Researcher: The starting design is a 71-residue minibinder against BioD, a bacterial ATP-dependent dethiobiotin synthetase.

The target is: MSLPTQIRVITGTDTDVGKTHATAHIAARYLAAGHTVHVDKPVQTGVADGAETDVQTVRRLLGAPAALTCTEGVRLEPAMAPVDAARLTDSRLPDLSWQLARLERVVSGDVLLIEGAGGVSVEMCPGTDMADLARELSVPLDVVARPGLGTQNHTLLTLEYAVRRQVRLGALIVCRVPAEPDPVVQANLTHLRALADRFDMTWGPHIAERTPSPS

The binder is: DSDEDLAEFAQLFFSLLQEHPDNPEIVDKIVDIFMDIFDKYFFYPDGDDDGDFDSESLSELFLDALSDILQ

Co-folded model of the target and the binder:
Amino acid sequence: MSLPTQIRVITGTDTDVGKTHATAHIAARYLAAGHTVHVDKPVQTGVADGAETDVQTVRRLLGAPAALTCTEGVRLEPAMAPVDAARLTDSRLPDLSWQLARLERVVSGDVLLIEGAGGVSVEMCPGTDMADLARELSVPLDVVARPGLGTQNHTLLTLEYAVRRQVRLGALIVCRVPAEPDPVVQANLTHLRALADRFDMTWGPHIAERTPSPS
Amino acid sequence: DSDEDLAEFAQLFFSLLQEHPDNPEIVDKIVDIFMDIFDKYFFYPDGDDDGDFDSESLSELFLDALSDILQ
Repeated sequence: MSLPTQIRVITGTDTDVGKTHATAHIAARYLAAGHTVHVDKPVQTGVADGAETDVQTVRRLLGAPAALTCTEGVRLEPAMAPVDAARLTDSRLPDLSWQLARLERVVSGDVLLIEGAGGVSVEMCPGTDMADLARELSVPLDVVARPGLGTQNHTLLTLEYAVRRQVRLGALIVCRVPAEPDPVVQANLTHLRALADRFDMTWGPHIAERTPSPS
Repeated sequence: DSDEDLAEFAQLFFSLLQEHPDNPEIVDKIVDIFMDIFDKYFFYPDGDDDGDFDSESLSELFLDALSDILQ
């Protein structure tokens, strides 16, 4: 035992599709339902000392409530795939057994959310990506997509990849959805909904495009 | 301190949301607004050295957003 019975593994169709905001939104839903939530990032790349990491962003977006715990496993400063970042820094990237043992040691709460790095095929450990992790834990894989150009292709490829690896798919989540979608975004949302139905996924929740910072 | 005030306010926010468990779409909208306010507050509530947390102003923003959603 030691890991919660409710675990969600979150991946994206690409880098920078909104996984962190989607993870925060999912965490907020569980917090609103009265659960305690643990958010973990097994591998964080692309952060210099003092820069905000993805779990620190989740914590900030939710106001650091007592029911929210955030941890990270490995931090690698180069902005590249974890295997390459470890190679570049002459570091060892821990294997899956190390990550699972770490999670059992640090995870608390009713719900665990695990956020991936980059897209679905990015290895968090040598030979292991987030689809493999979801399969190993016997939990569904949530997929975050963008609403804009290219999303139909990237999303289909991501879903087909997961199915080939025999992973159960969970939610298809679209991040940065405009309040007033133009015809391109509307067509993409219609297409992605049809993909969610085809792959027997939960459609949403979707995350609204945040208001730009003034200036 | 302002960090403790922020965490206490966030916990109160989630406790209030627990009063509406039967309306997932409303919960989603409120969560989106909450996250947007928190993201903006840390970025743009004031100038460089004016960044003291003001729990009363944040409470007013939150209550205004809730009022708009629950009307």

How does it sit?

Modeller: Two helices form the interface. Binder F14, V31, F34, M35 and F38 cover a largely nonpolar patch around target A28, L61, L62 and P65. Nearby, binder Q11 hydrogen-bonds to the target backbone, while D28 and D39 pair with target arginines. All structures and outcomes here are computed, not measured, and may be mistaken.

Researcher: Binder K40 hydrogen-bonds to target T211. Does K to E at position 40 strengthen predicted binding?

Modeller: No, it stays about the same, so the parent, our best design so far, is unchanged. E40 bonds to target S213 instead, perhaps trading one polar contact for an equivalent.

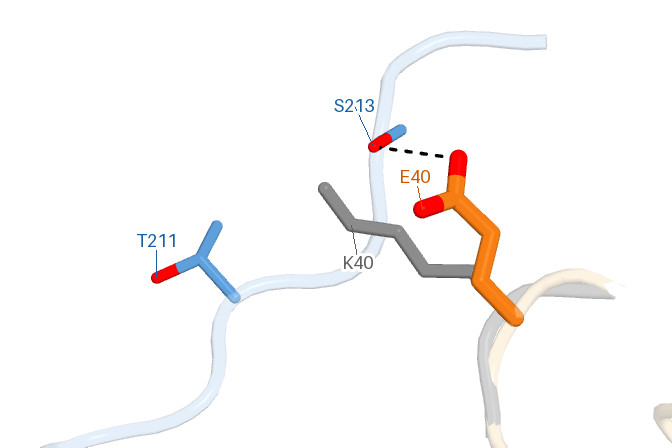
K to E at position 40 near target T211 and S213, with the old side chain gray, the new orange and target residues blue. In every panel, a dashed line is a polar contact in that particular model; the text goes by what most predictions agree on, which may be fewer bonds.

Researcher: Binder F34 rests on target L62, and D36 grazes target R210 and T211. Would F to L at position 34 with D to N at position 36 bind weaker than the parent, or stronger?

Modeller: Probably neither; they are predicted roughly equal, and the parent stays. L34 only brushes target L61, while N36 sits much as D36 did. A smaller nonpolar residue seems tolerable at 34, at least in this pairing.

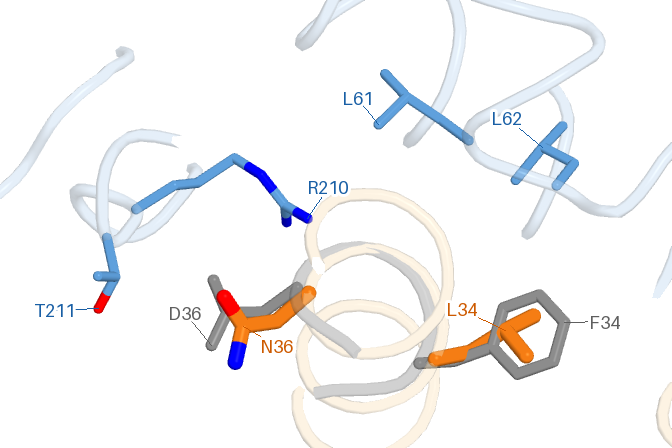
F to L at position 34 and D to N at position 36, with target L61, L62, R210 and T211.

Researcher: Would Y in that spot against target L62, F to Y at position 34, bind less well?

Modeller: Yes, less well by prediction, so F34 remains. No reliable pose emerges. The added hydroxyl may be costly to bury beside leucine.

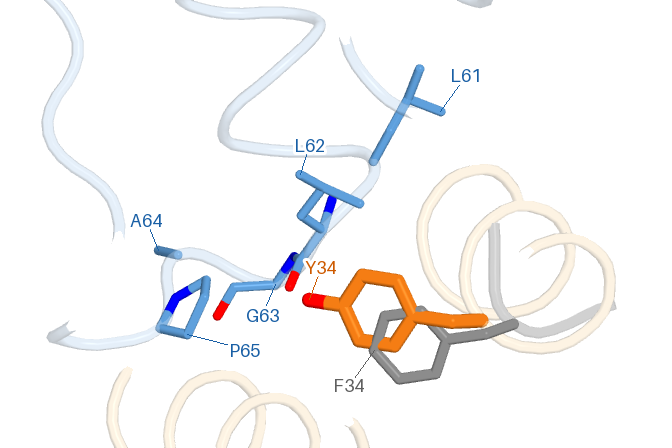
F to Y at position 34, overlaid on the earlier pose beside target L61 through P65.

Researcher: Binder loop residue F42 leans on target R60. Is the interaction likely to be reinforced by F to D at position 42?

Modeller: Yes, it is predicted to be reinforced, and this becomes the parent. D42 makes no lasting target contact, so contacts don't explain the gain. Aspartate may simply suit an exposed loop near arginine better.

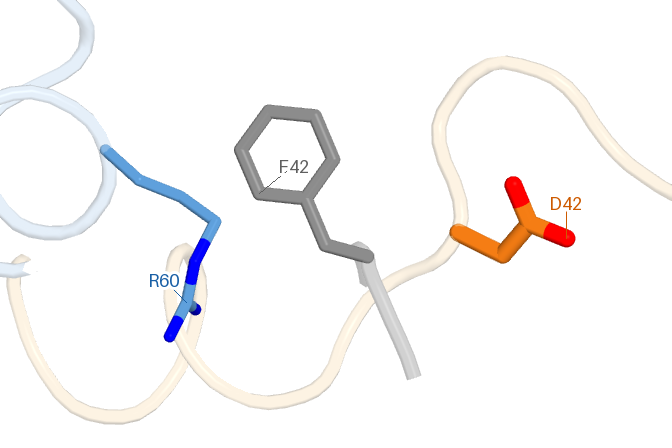
F to D at position 42, with target R60.

Researcher: Binder Q11 touches target P65 and bonds to the backbone of A66 and A67; binder Q18 lies against target A32 and G34. Does Q to E at position 11 with Q to A at position 18 strengthen binding?

Modeller: No, predicted binding gets weaker, and the pair is dropped. E11 retains the hydrogen bonds, while A18 keeps only a backbone bond to target A32. Either the new charge or the lost packing could be responsible.

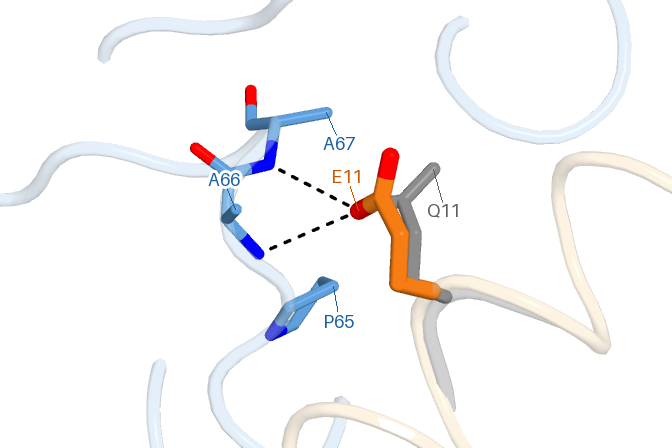
Q to E at position 11, with target P65, A66 and A67.

Researcher: Binder D39 forms salt bridges with target R60 and R210. Would D to I at position 39 bind weaker or stronger?

Modeller: Far weaker, the prediction says, and D39 stays. The variant has no dependable placement, plausibly because isoleucine cannot pair with either arginine.

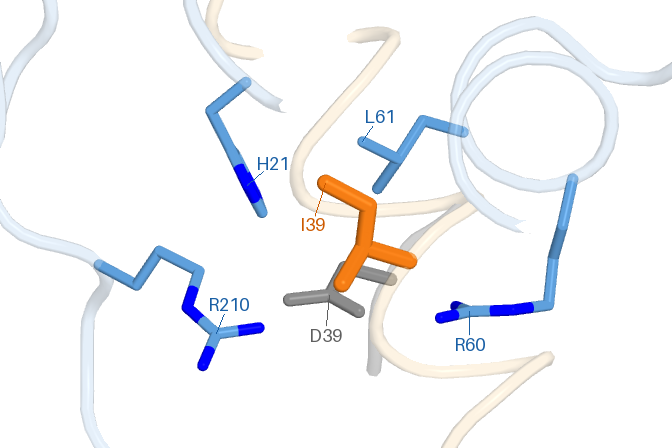
D to I at position 39, overlaid on the earlier pose with target H21, R60, L61 and R210.

Researcher: Binder F14 nestles among target A28, L31, A32 and P65, and Q18 meets target A32 and G34. Would F to W at position 14 with Q to A at position 18 bind less well?

Modeller: No, it is expected to bind better, and both replacements enter the parent. W14 keeps those neighbours and adds packing and a backbone hydrogen bond at target L62; A18 only skims the surface. Tryptophan's larger ring and NH donor could explain the gain, though this step doesn't separate the replacements.

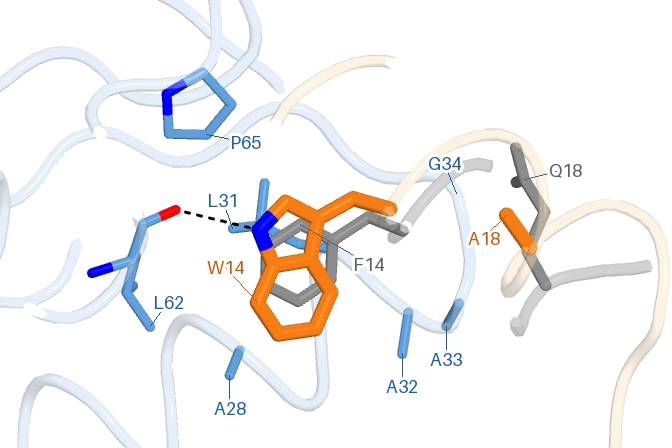
F to W at position 14 and Q to A at position 18, with target A28, L31 through G34, L62 and P65.

Researcher: In this parent, binder F34 still contacts target L62. Is F to Y at position 34 likely to reinforce the interaction here?

Modeller: No, the modelled interaction is severely undermined, so the parent stands. Again there is no trustworthy pose, consistent with a site that disfavors a polar tip.

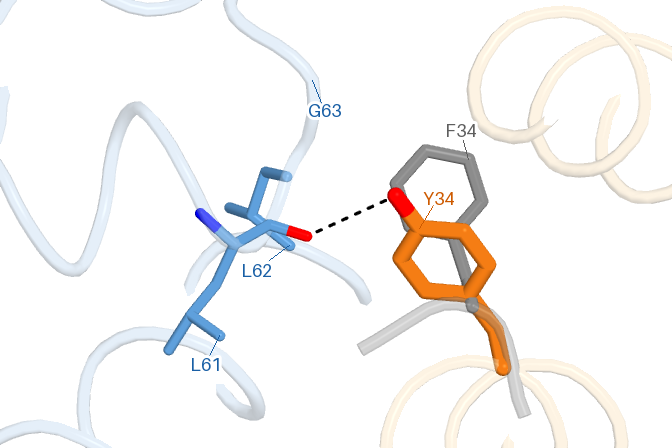
F to Y at position 34, with target L61, L62 and G63.

Researcher: Binder L17 sits against target A32. Does L to R at position 17 strengthen binding?

Modeller: No, computed binding gets much weaker, and L17 is kept. The binder's placement becomes uncertain. Alanine's methyl group presumably offers nothing to a long, charged side chain.

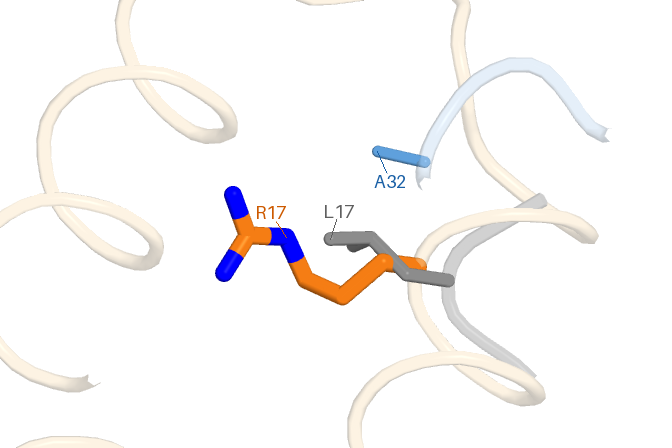
L to R at position 17, with target A32.

Researcher: Binder D32 hydrogen-bonds to target H25. Would D to Y at position 32 bind weaker than the parent, or stronger?

Modeller: Much weaker by prediction, so it is discarded. No convincing pose results. Tyrosine probably forfeits the short polar link and may crowd the site.

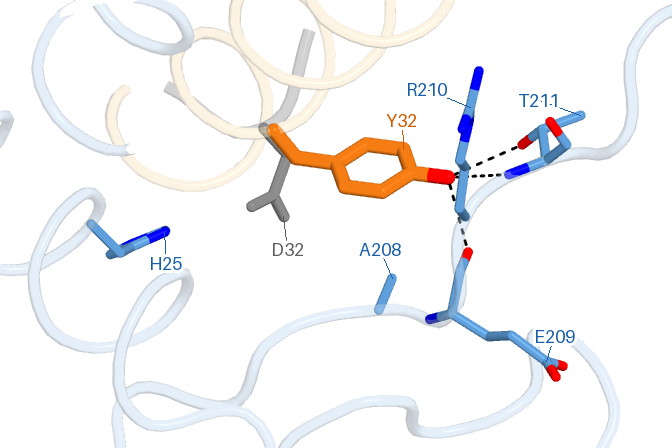
D to Y at position 32, with target H25 and A208 through T211.

Researcher: Binder Q11 still holds the target loop from P65 to A67. Would Q to M at position 11 bind less well?

Modeller: Yes, far less well in the prediction, and Q11 stays. M11 has no stable target contact, and binder W14 and F34 lose some packing. Methionine is similar in size but lacks the amide, suggesting that the bonds to the loop's backbone matter.

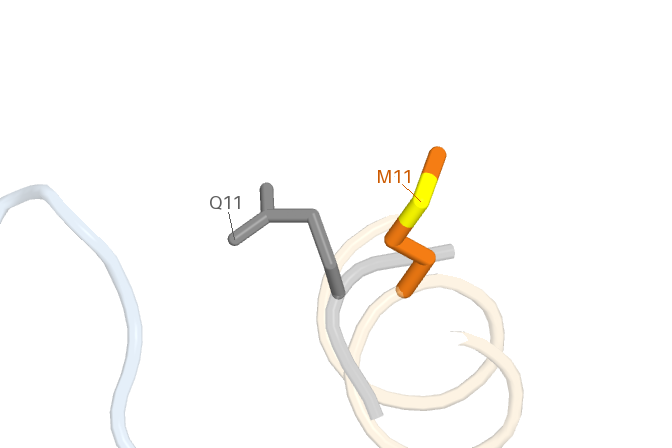
Q to M at position 11, with the old binder overlaid on the new pose and no target residue close enough to draw.

Researcher: Binder D68, in the third helix, has no regular contact with the target. Is the interaction likely to be reinforced by D to P at position 68?

Modeller: Yes, reinforcement is predicted, making this the parent. P68 doesn't engage the target either, so contacts offer no explanation. Proline usually disrupts helices, but may be tolerated so near the chain's end.

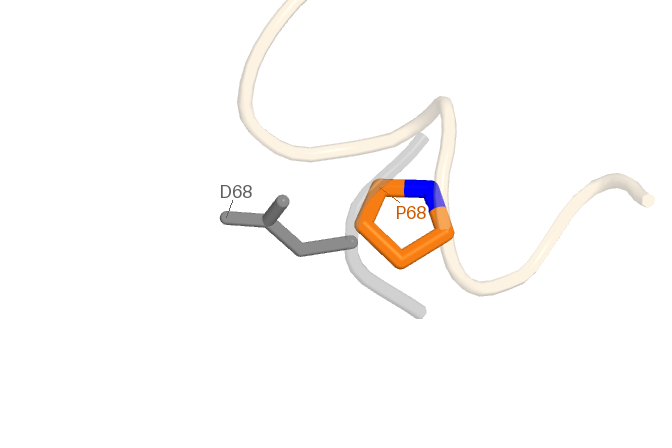
D to P at position 68, with the old binder overlaid on the new pose and no target residue nearby.

Researcher: Binder F34 meets target L62, and F38 covers target L61 and G63. Does F to Y at position 34 with F to A at position 38 strengthen binding?

Modeller: No, predicted binding falls sharply, and neither is kept. The binder shifts: Y34 bonds to the backbone of target L61, A38 hardly reaches that residue, and Q11 loses part of its hold on the target loop. The hydroxyl and the missing ring may both contribute.

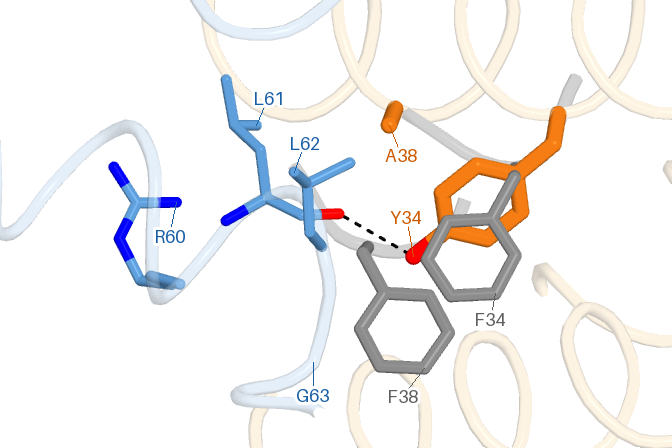
F to Y at position 34 and F to A at position 38, with target R60 through G63.

Researcher: Binder D64 lacks any lasting target contact. Would D to E at position 64 bind weaker or stronger?

Modeller: Probably neither; the predictions are roughly equal, and the parent stays. E64 also sits off the interface, where a longer side chain of the same charge presumably matters little.

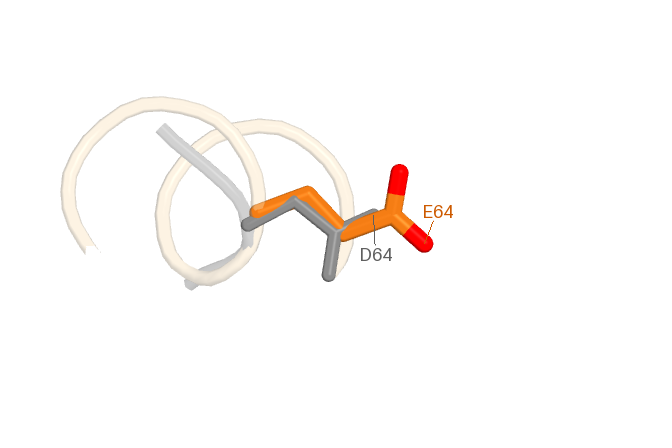
D to E at position 64, with no target residue nearby.

Researcher: Binder loop residue G51 is off the interface too. Would G to E at position 51 with D to E at position 64 bind less well?

Modeller: No, it is expected to bind about as well, leaving the parent in place. Neither glutamate engages the target, which is probably why.

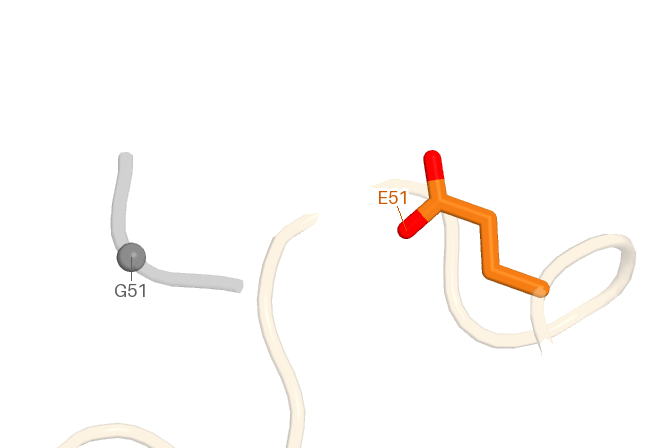
G to E at position 51, with the old binder overlaid on the new pose and no target residue in range.

Researcher: Which design is best overall?

Modeller: The one carrying W14, A18, D42 and P68, which is predicted to bind far better than the start, with a confidently modelled interface.

Its sequence is: DSDEDLAEFAQLFWSLLAEHPDNPEIVDKIVDIFMDIFDKYDFYPDGDDDGDFDSESLSELFLDALSPILQ

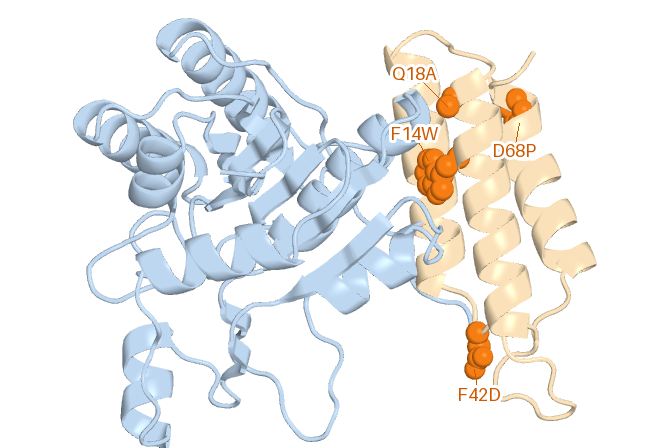
The final complex, with the target pale blue, the binder pale orange and side chains that differ from the start as orange spheres.

Researcher: What does this target want from a binder?

Modeller: The predictions favor a nonpolar centre: binder W14 and L17 by target A32, and F34 and F38 along target L61 to G63. Binder A10, V31 and M35 also pack there, and D28 pairs with target R29, but those are untested. W14's advantage is seen only together with A18.

Around that centre, they favor glutamine at 11 for the target loop's backbone, aspartate at 32 for target H25, and aspartate at 39 for target R60 and R210. Binder D42 and P68 help without steady contacts, while position 40 accepts either charge. The predictions argue against tyrosine at 34, alone or with alanine at 38, against arginine at 17, and against giving up the polar anchors at 11, 32 and 39 for hydrophobic or aromatic side chains.